Side-chain substitutions in a minibinder against a CHAP domain protein

The target was a CHAP domain-containing protein from Hymenobacteraceae. Its binding site consisted largely of loops, with some helix and strand, and mixed nonpolar side chains with positively charged ones.

Target sequence: MYNSQIGVNERGGNNRGPEVKQYLASVNLSEGYAWCGAFANWVMKQCGMQAPKGAAMAMAWFPNSKTIWKRSRKDNATPQRGDLFALYYNSLGRIGHVGFIEKWDYGDGYAITVEGNTNDAGSREGDGVYRKRRLIRQLYAVSDWITASGGGALNL

Starting minibinder, 66 residues: MSYDVEGPLSDRELLLMLAEIIAKKRVTPSELAYAKAFLERAKREGISPSAAERLERAIKRYEAEQ

Predicted complex (target, then binder):
């Protein structure tokens, strides 16, 4: 599901456009707001998976019971395709970004991600849905919403 | 309130978390918009009135200071 969204760009202003509007509508927001959590919510609902209350807030995706990997922790499960990663923003003092893990390449120290990129701290690209290569050491946490959703096939 | 919770947030916990974020003046514009939308739904549906009141007060104080 999210692979069909790669290349979606905002249109008609910051955090706007027909696809972005649909992501934000899935969390009961109109256009004009940051949408990384809304994108995750929309994708998970399209796949029949569960999402948290407050899915518009990136940090809502990472309760301890769903968190399988943390940068600060030594005993971690290996993230898998469809799990969600977090970025921690010091300026906010909390998790401020969420996206999907597509591939966890521990040997190379990189993860391949798919994410709705809007107002990322230090953003270097325009807003849109992007496949990115991120250093694993830069990720804060990973959560698993797939296993608790009954283990159905994830069509990402 | 701690952001490090064991399970997925309840409606009450989400209202209180948003109130704390706003009171600390660390809210983003998008988070403030979400908080306002959630507050309106919480008031309409009777979700956690005391937590909703706390969020409402935090929003009003924050906006008066802008």
């Amino acid at each position: 599901m999210y692979n069909s969204q790669i290349g979606v760009n905002e249109r008609g202003g910051n955090n706007r456009g027909p696809e972005v509007k649909q992501y934000l509508a899935s969390v009961n927001l109109s256009e004009g707001y940051a949408w990384c959590g809304a994108f995750a919510n929309w994708v998970m609902k399209q796949c029949g998976m569960q999402a948290p209350k407050g899915a518009a807030m990136a940090m809502a995706w990472f309760p301890n019971s769903k968190t399988i990997w943390k940068r600060s922790r030594k005993d971690n499960a290996t993230p898998q395709r469809g799990d969600l990663f977090a970025l921690y923003y010091n300026s906010l003092g909390r998790i401020g970004h969420v996206g999907f893990i597509e591939k966890w390449d521990y040997g190379d120290g990189y993860a391949i991600t798919v994410e709705g990129n809007t107002n990322d701290a230090g953003s270097r690209e325009g807003d849109g849905v992007y496949r990115k290569r991120r250093l694993i050491r830069q990720l804060y946490a990973v959560s698993d919403w797939i296993t608790a959703s009954g283990g159905g096939a994830l069509n990402l | 309130m701690s952001y490090d919770v064991e399970g997925p947030l309840s409606d009450r916990e989400l209202l209180l978390m948003l109130a704390e974020i706003i009171a600390k003046k660390r809210v983003t514009p998008s988070e403030l918009a979400y908080a306002k939308a959630f507050l309106e739904r919480a008031k309409r549906e009777g979700i956690s009135p005391s937590a909703a009141e706390r969020l409402e007060r935090a929003i009003k104080r924050y906006e008066a200071e802008q």

The binder's N-terminal loop ran along target residues M59 to S65, its first helix lay against target K53, M57 and M59, and its second helix covered target L29 and Y33. All structures and effects on binding described here came from computation rather than experiment. Each variant was made from the running best and compared with it, and substitutions always refer to the binder.

The first variant carried S10P, in the loop just before the first helix, where serine had only grazed target K53. Predicted affinity fell steeply, and no reliable bound arrangement emerged. Since serine offered so little contact, the likely cause lay in the backbone, which proline restricts and deprives of an amide hydrogen.

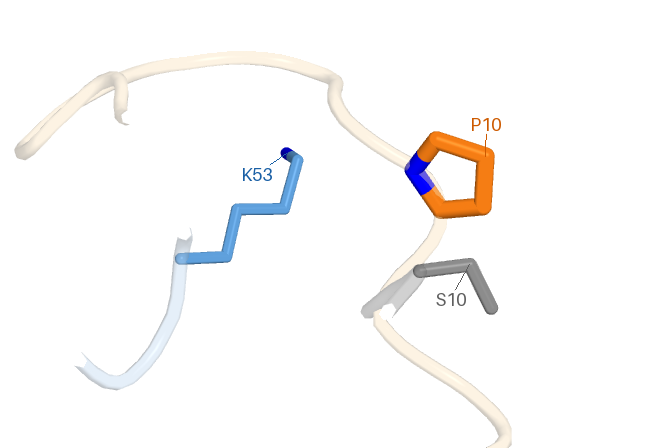
S10P overlaid on the earlier pose near target K53, with the old side chain gray, the new one orange and target residues blue. Each close-up shows one of several predicted models, with close polar atoms joined by dashes; a bond that most other predictions lack is treated as absent in the text.

L9R changed the neighboring loop residue, a leucine that had rested on target A60. This too brought a large fall in predicted affinity. The binder could not be placed with confidence, perhaps because a long, charged side chain suited that small nonpolar contact poorly.

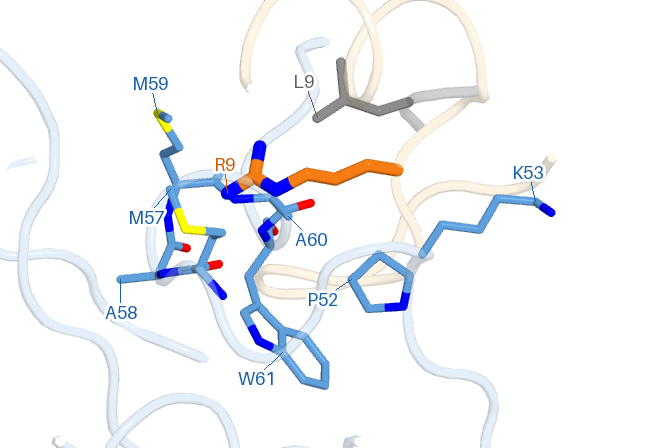
L9R overlaid on the earlier pose, near target K53, M57, M59 and A60.

E6R, I21T and Y34K were tried together. Binder E6 had made backbone hydrogen bonds to target N64 and S65, I21 in the first helix had leaned on target R94, and Y34 in the second had lain against target L29, G54, A56 and M57. Predicted affinity fell sharply, leaving no dependable model of the complex. Lysine on a nonpolar patch and added positive charge near a basic site were both plausible causes, but the substitutions could not be judged separately.

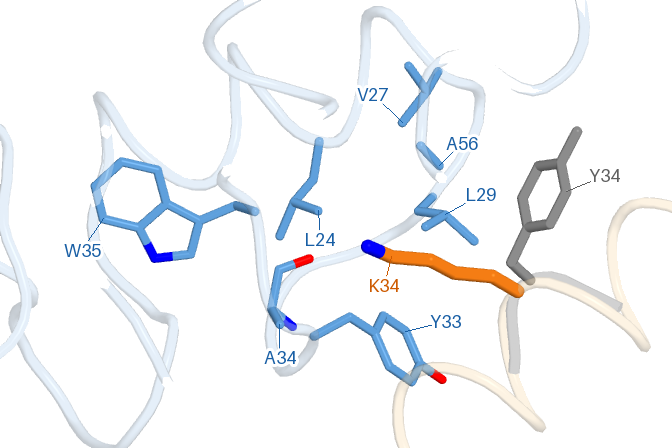
Y34K overlaid on the earlier pose, near target V27, L29, Y33 and A56.

F38Y added a hydroxyl to a second-helix residue that had no consistent contact with the target. Predicted affinity rose, and the variant became the running best. The tyrosine made no lasting contact either, but binder Y34, one turn away, gained a hydrogen bond to the backbone of target G54. The benefit may therefore have come indirectly, through the positioning of that ring.

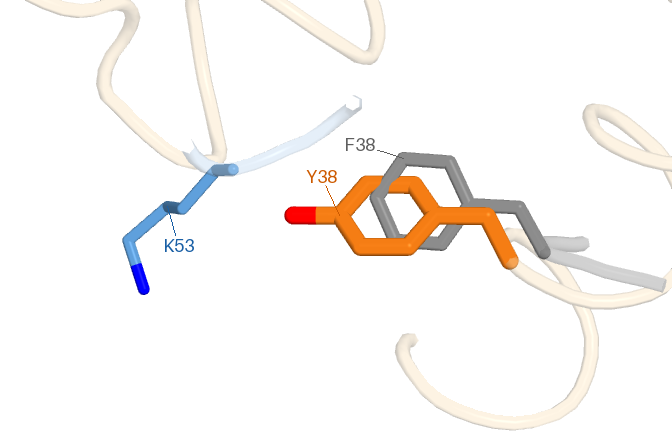
F38Y, shown with target K53.

The next variant combined I21E and E31W. Binder I21 had touched target M59 and R94, while E31, in the second helix, had lain against target M57 and formed a salt bridge with R94. The pair lowered predicted affinity greatly and gave no trustworthy pose. Tryptophan could not preserve the salt bridge and may have crowded the site, although the new charge at position 21 could also have contributed.

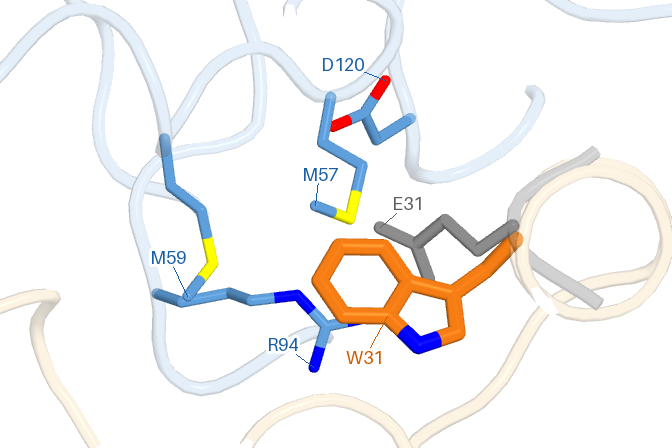
E31W, shown with target M57, M59, R94 and D120.

I21A and V27L shortened that same isoleucine and enlarged a valine, in the loop between the first two helices, that had just brushed target R94. Again predicted affinity fell far, and the binder's placement was uncertain. Lost packing or a disturbed loop could each have been responsible.

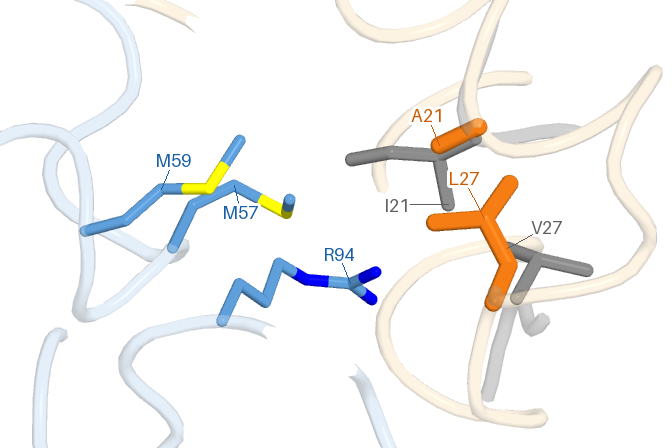
I21A and V27L, shown with target M57, M59 and R94.

P8E replaced an N-terminal loop proline that had sat against target P63 and W145. Predicted affinity fell. Glutamate still reached W145 but not P63, and binder D4 lost its hydrogen bond to target N64. Proline probably both fitted against the two target rings and held the loop in shape.

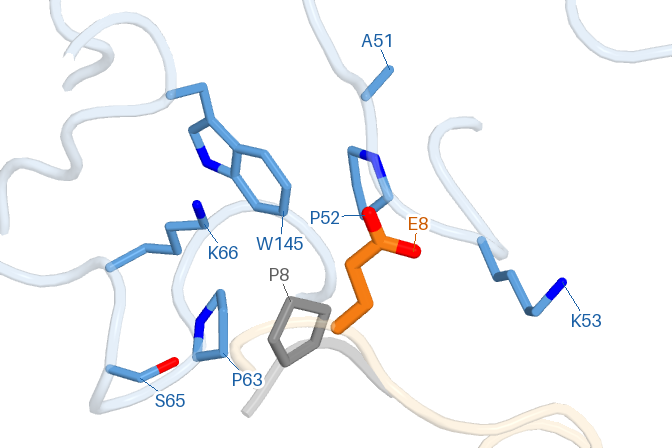
P8E, shown with target P63, S65, K66 and W145.

V5F and A37V enlarged two nonpolar residues. Binder V5 had touched target P63 and shared a backbone hydrogen bond with N64, while A37, in the second helix, had scarcely reached target N28. Predicted affinity rose, and both substitutions joined F38Y in the running best. Phenylalanine kept the old contacts and extended onto target A60 and F62, and valine settled against N28. Fuller packing was the likely reason, though neither substitution was tested alone.

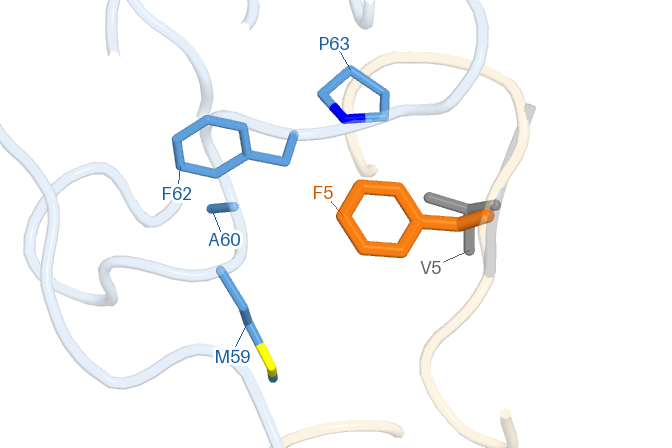
V5F, shown with target M59, A60, F62 and P63.

Y34V removed the ring that had spanned target L29, G54, A56 and M57. The fall in predicted affinity was large. Valine reached only L29 and M57, and the losses spread: binder L9 left target A60, binder E31 left target M57, and binder E6 lost its backbone bond to target N64. Binder Y38 now touched target G54 and bonded to its backbone, without making up the difference. The broad ring at position 34 apparently helped seat the whole binder.

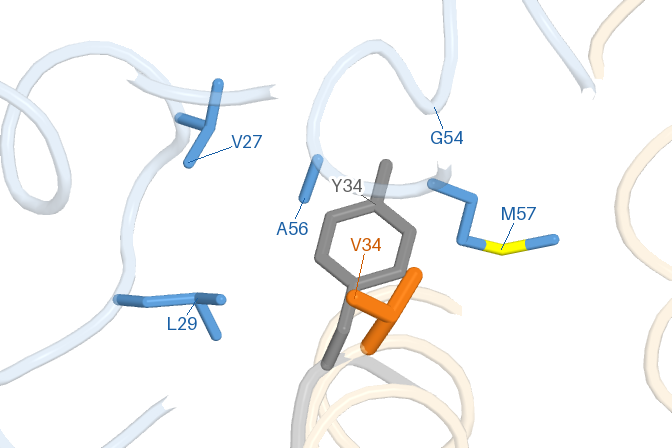
Y34V, shown with target L29, G54, A56 and M57.

F5W was paired with D11Q. Binder F5 had covered target A60, F62 and P63, and D11, at the start of the first helix, had formed a salt bridge with target K53. Together they lowered predicted affinity. Tryptophan traded target F62 for M59, glutamine touched K53 without the charge pairing, and binder L9 came away from target A60. An oversized ring, the missing salt bridge or both could have explained the fall.

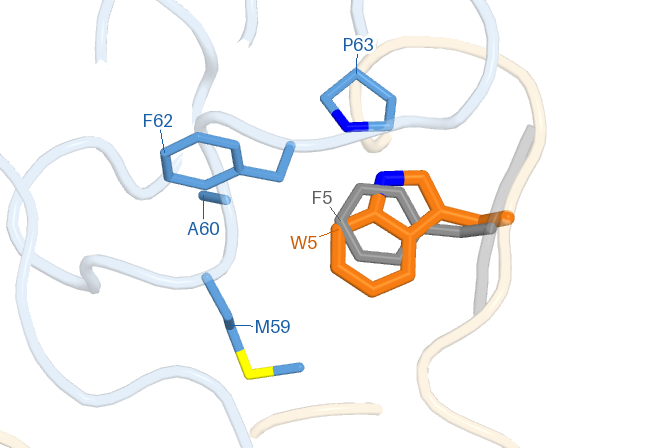
F5W, shown with target M59, A60, F62 and P63.

Y3M and V37T altered a loop tyrosine lying on target M59 and R94 and the valine beside target N28. Predicted affinity was essentially unchanged, and neither was carried forward. Both new residues kept the same partners, suggesting that flexible methionine could stand in for the ring, and threonine for the similarly shaped valine.

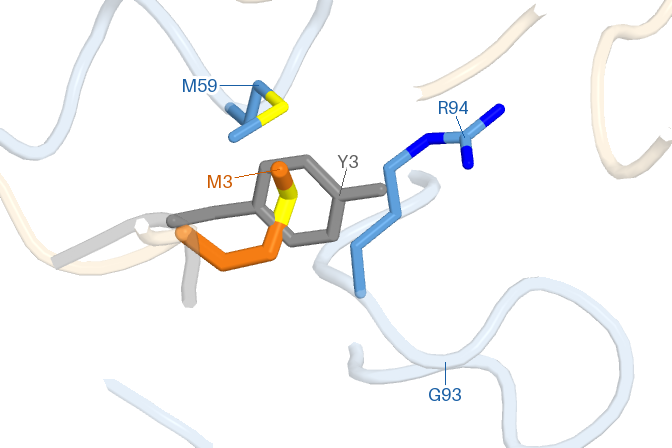
Y3M, shown with target M59, G93 and R94.

M1N, E40D and E53R came next. Binder M1 had lightly touched target G93, whereas binder E40 and E53, in the second and third helices, had no persistent target contact. Predicted affinity rose, so all three entered the running best. Asparagine merely skimmed target Y88, G93 and R94, and the other two still lacked stable partners. The contacts did not explain the gain.

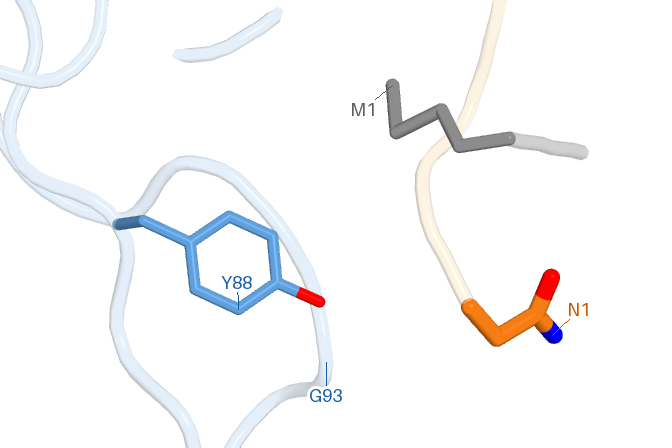
M1N near target Y88 and G93, with the old binder overlaid on the new pose.

P8E and I21A were then combined, replacing the proline against target P63 and W145 and the isoleucine against target R94. Predicted affinity fell. Glutamate lay against target K66 and W145, and alanine hardly reached R94. Binder L14 and V37 lost their packing with target K53 and N28, respectively, although binder S30 gained packing with target A34. The fall was smaller than with I21A and V27L, which cast some suspicion on V27L, but the running best had changed in between.

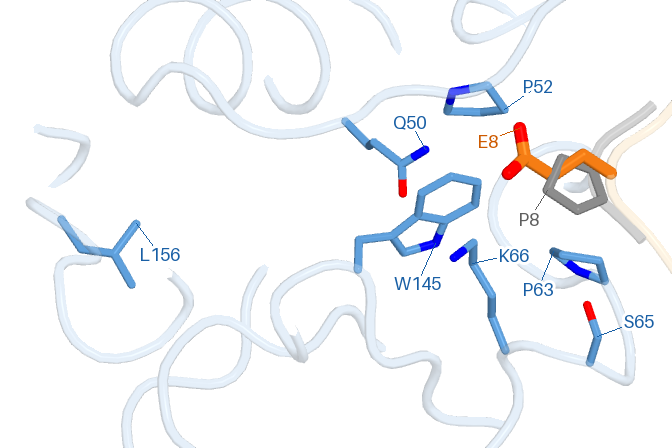
P8E, shown with target P52, P63, K66 and W145.

F5T, I21E and E31D changed the ring covering target M59, A60, F62 and P63, along with two side chains that met target R94. Predicted affinity fell markedly. Threonine retained only the backbone bond to target N64, and binder Y3 lost contact with R94. Binder E21 and D31 both formed salt bridges with that arginine, so extra charge pairing seemed unable to offset the lost nonpolar packing.

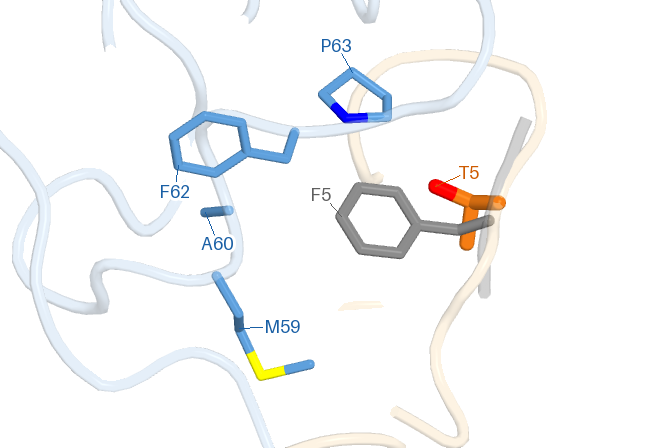
F5T, shown with target M59, A60, F62 and P63.

Another variant carried P8Q, V27W and P29H. Binder P8 had rested on target P63 and W145, V27 had grazed target R94, and P29, at the start of the second helix, had grazed target Y33 and D120. A steep fall in predicted affinity followed, with no credible bound model. Removing two prolines may have loosened the backbone, and tryptophan may have been too bulky for its loop.

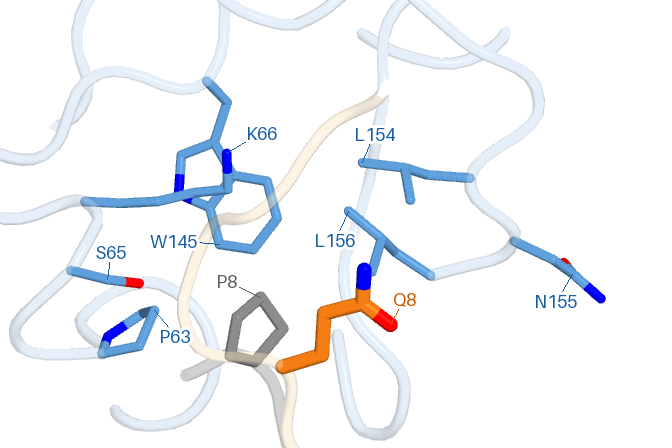
P8Q overlaid on the earlier pose, near target P63, S65, K66 and W145.

P8E was also paired with R12E, changing the same proline and a first-helix arginine that had no regular target partner. Predicted affinity fell. Binder E8 met target K66 and W145, while E12 formed no stable contact. The salt bridge from binder D11 to target K53 disappeared, as did the packing of binder V37 with target N28, suggesting a shift across the interface.

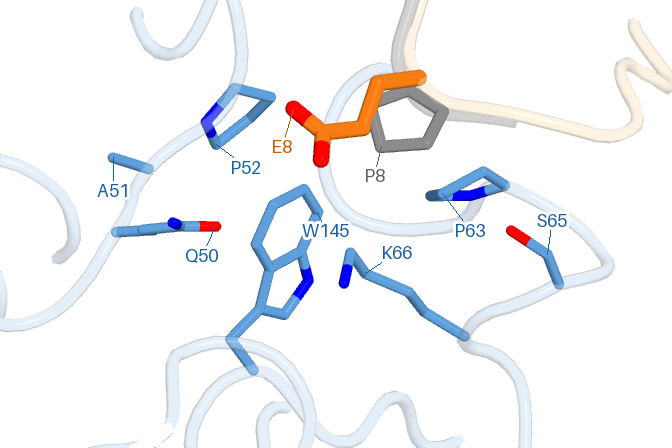
P8E, shown with target Q50, P63, K66 and W145.

P8E alone then replaced the proline against target P63 and W145 in the same running best. Once more, predicted affinity fell. Glutamate again exchanged P63 for target K66, and the same D11 and V37 contacts were lost, although binder S30 gained packing with target A34. P8E was thus sufficient for a fall, probably through lost ring packing and loop rigidity, and its pairings with I21A and R12E could not establish that either was harmful.

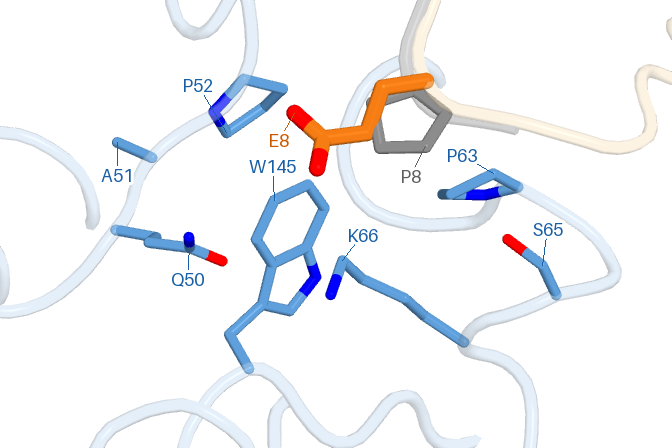
P8E, shown with target P63, S65, K66 and W145.

The best design overall carried M1N, V5F, A37V, F38Y, E40D and E53R. Its predicted affinity was far above that of the start, and its interface was modelled with confidence.

Final sequence: NSYDFEGPLSDRELLLMLAEIIAKKRVTPSELAYAKVYLDRAKREGISPSAARRLERAIKRYEAEQ

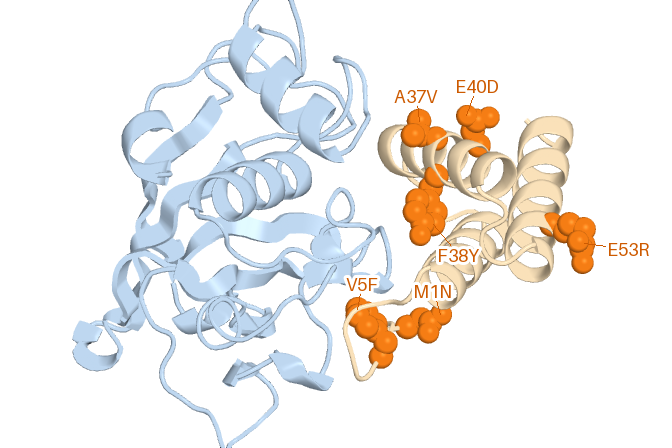
The final complex, with the target pale blue, the binder pale orange and side chains that differ from the start as orange spheres.

Against this target, the predictions favored an N-terminal loop bonded through its backbone to target N64 and S65 and supported by nonpolar side chains: phenylalanine at binder position 5, proline at 8 against target P63 and W145, and leucine at 9 against target A60. In the second helix they favored tyrosine at 34, spanning target L29, G54, A56 and M57, with another tyrosine nearby at 38. The best design also kept acidic residues at 11 and 31, paired with target K53 and R94, and isoleucine at 21, though these were changed only in combinations, as was position 5. Binder positions 3 and 37 appeared more tolerant.

The predictions most clearly disfavored glutamate at binder position 8, arginine at 9, proline at 10 and valine at 34. Combined substitutions also argued, less firmly, against threonine or tryptophan at 5, a polar or charged residue at 21, and added bulk at 27.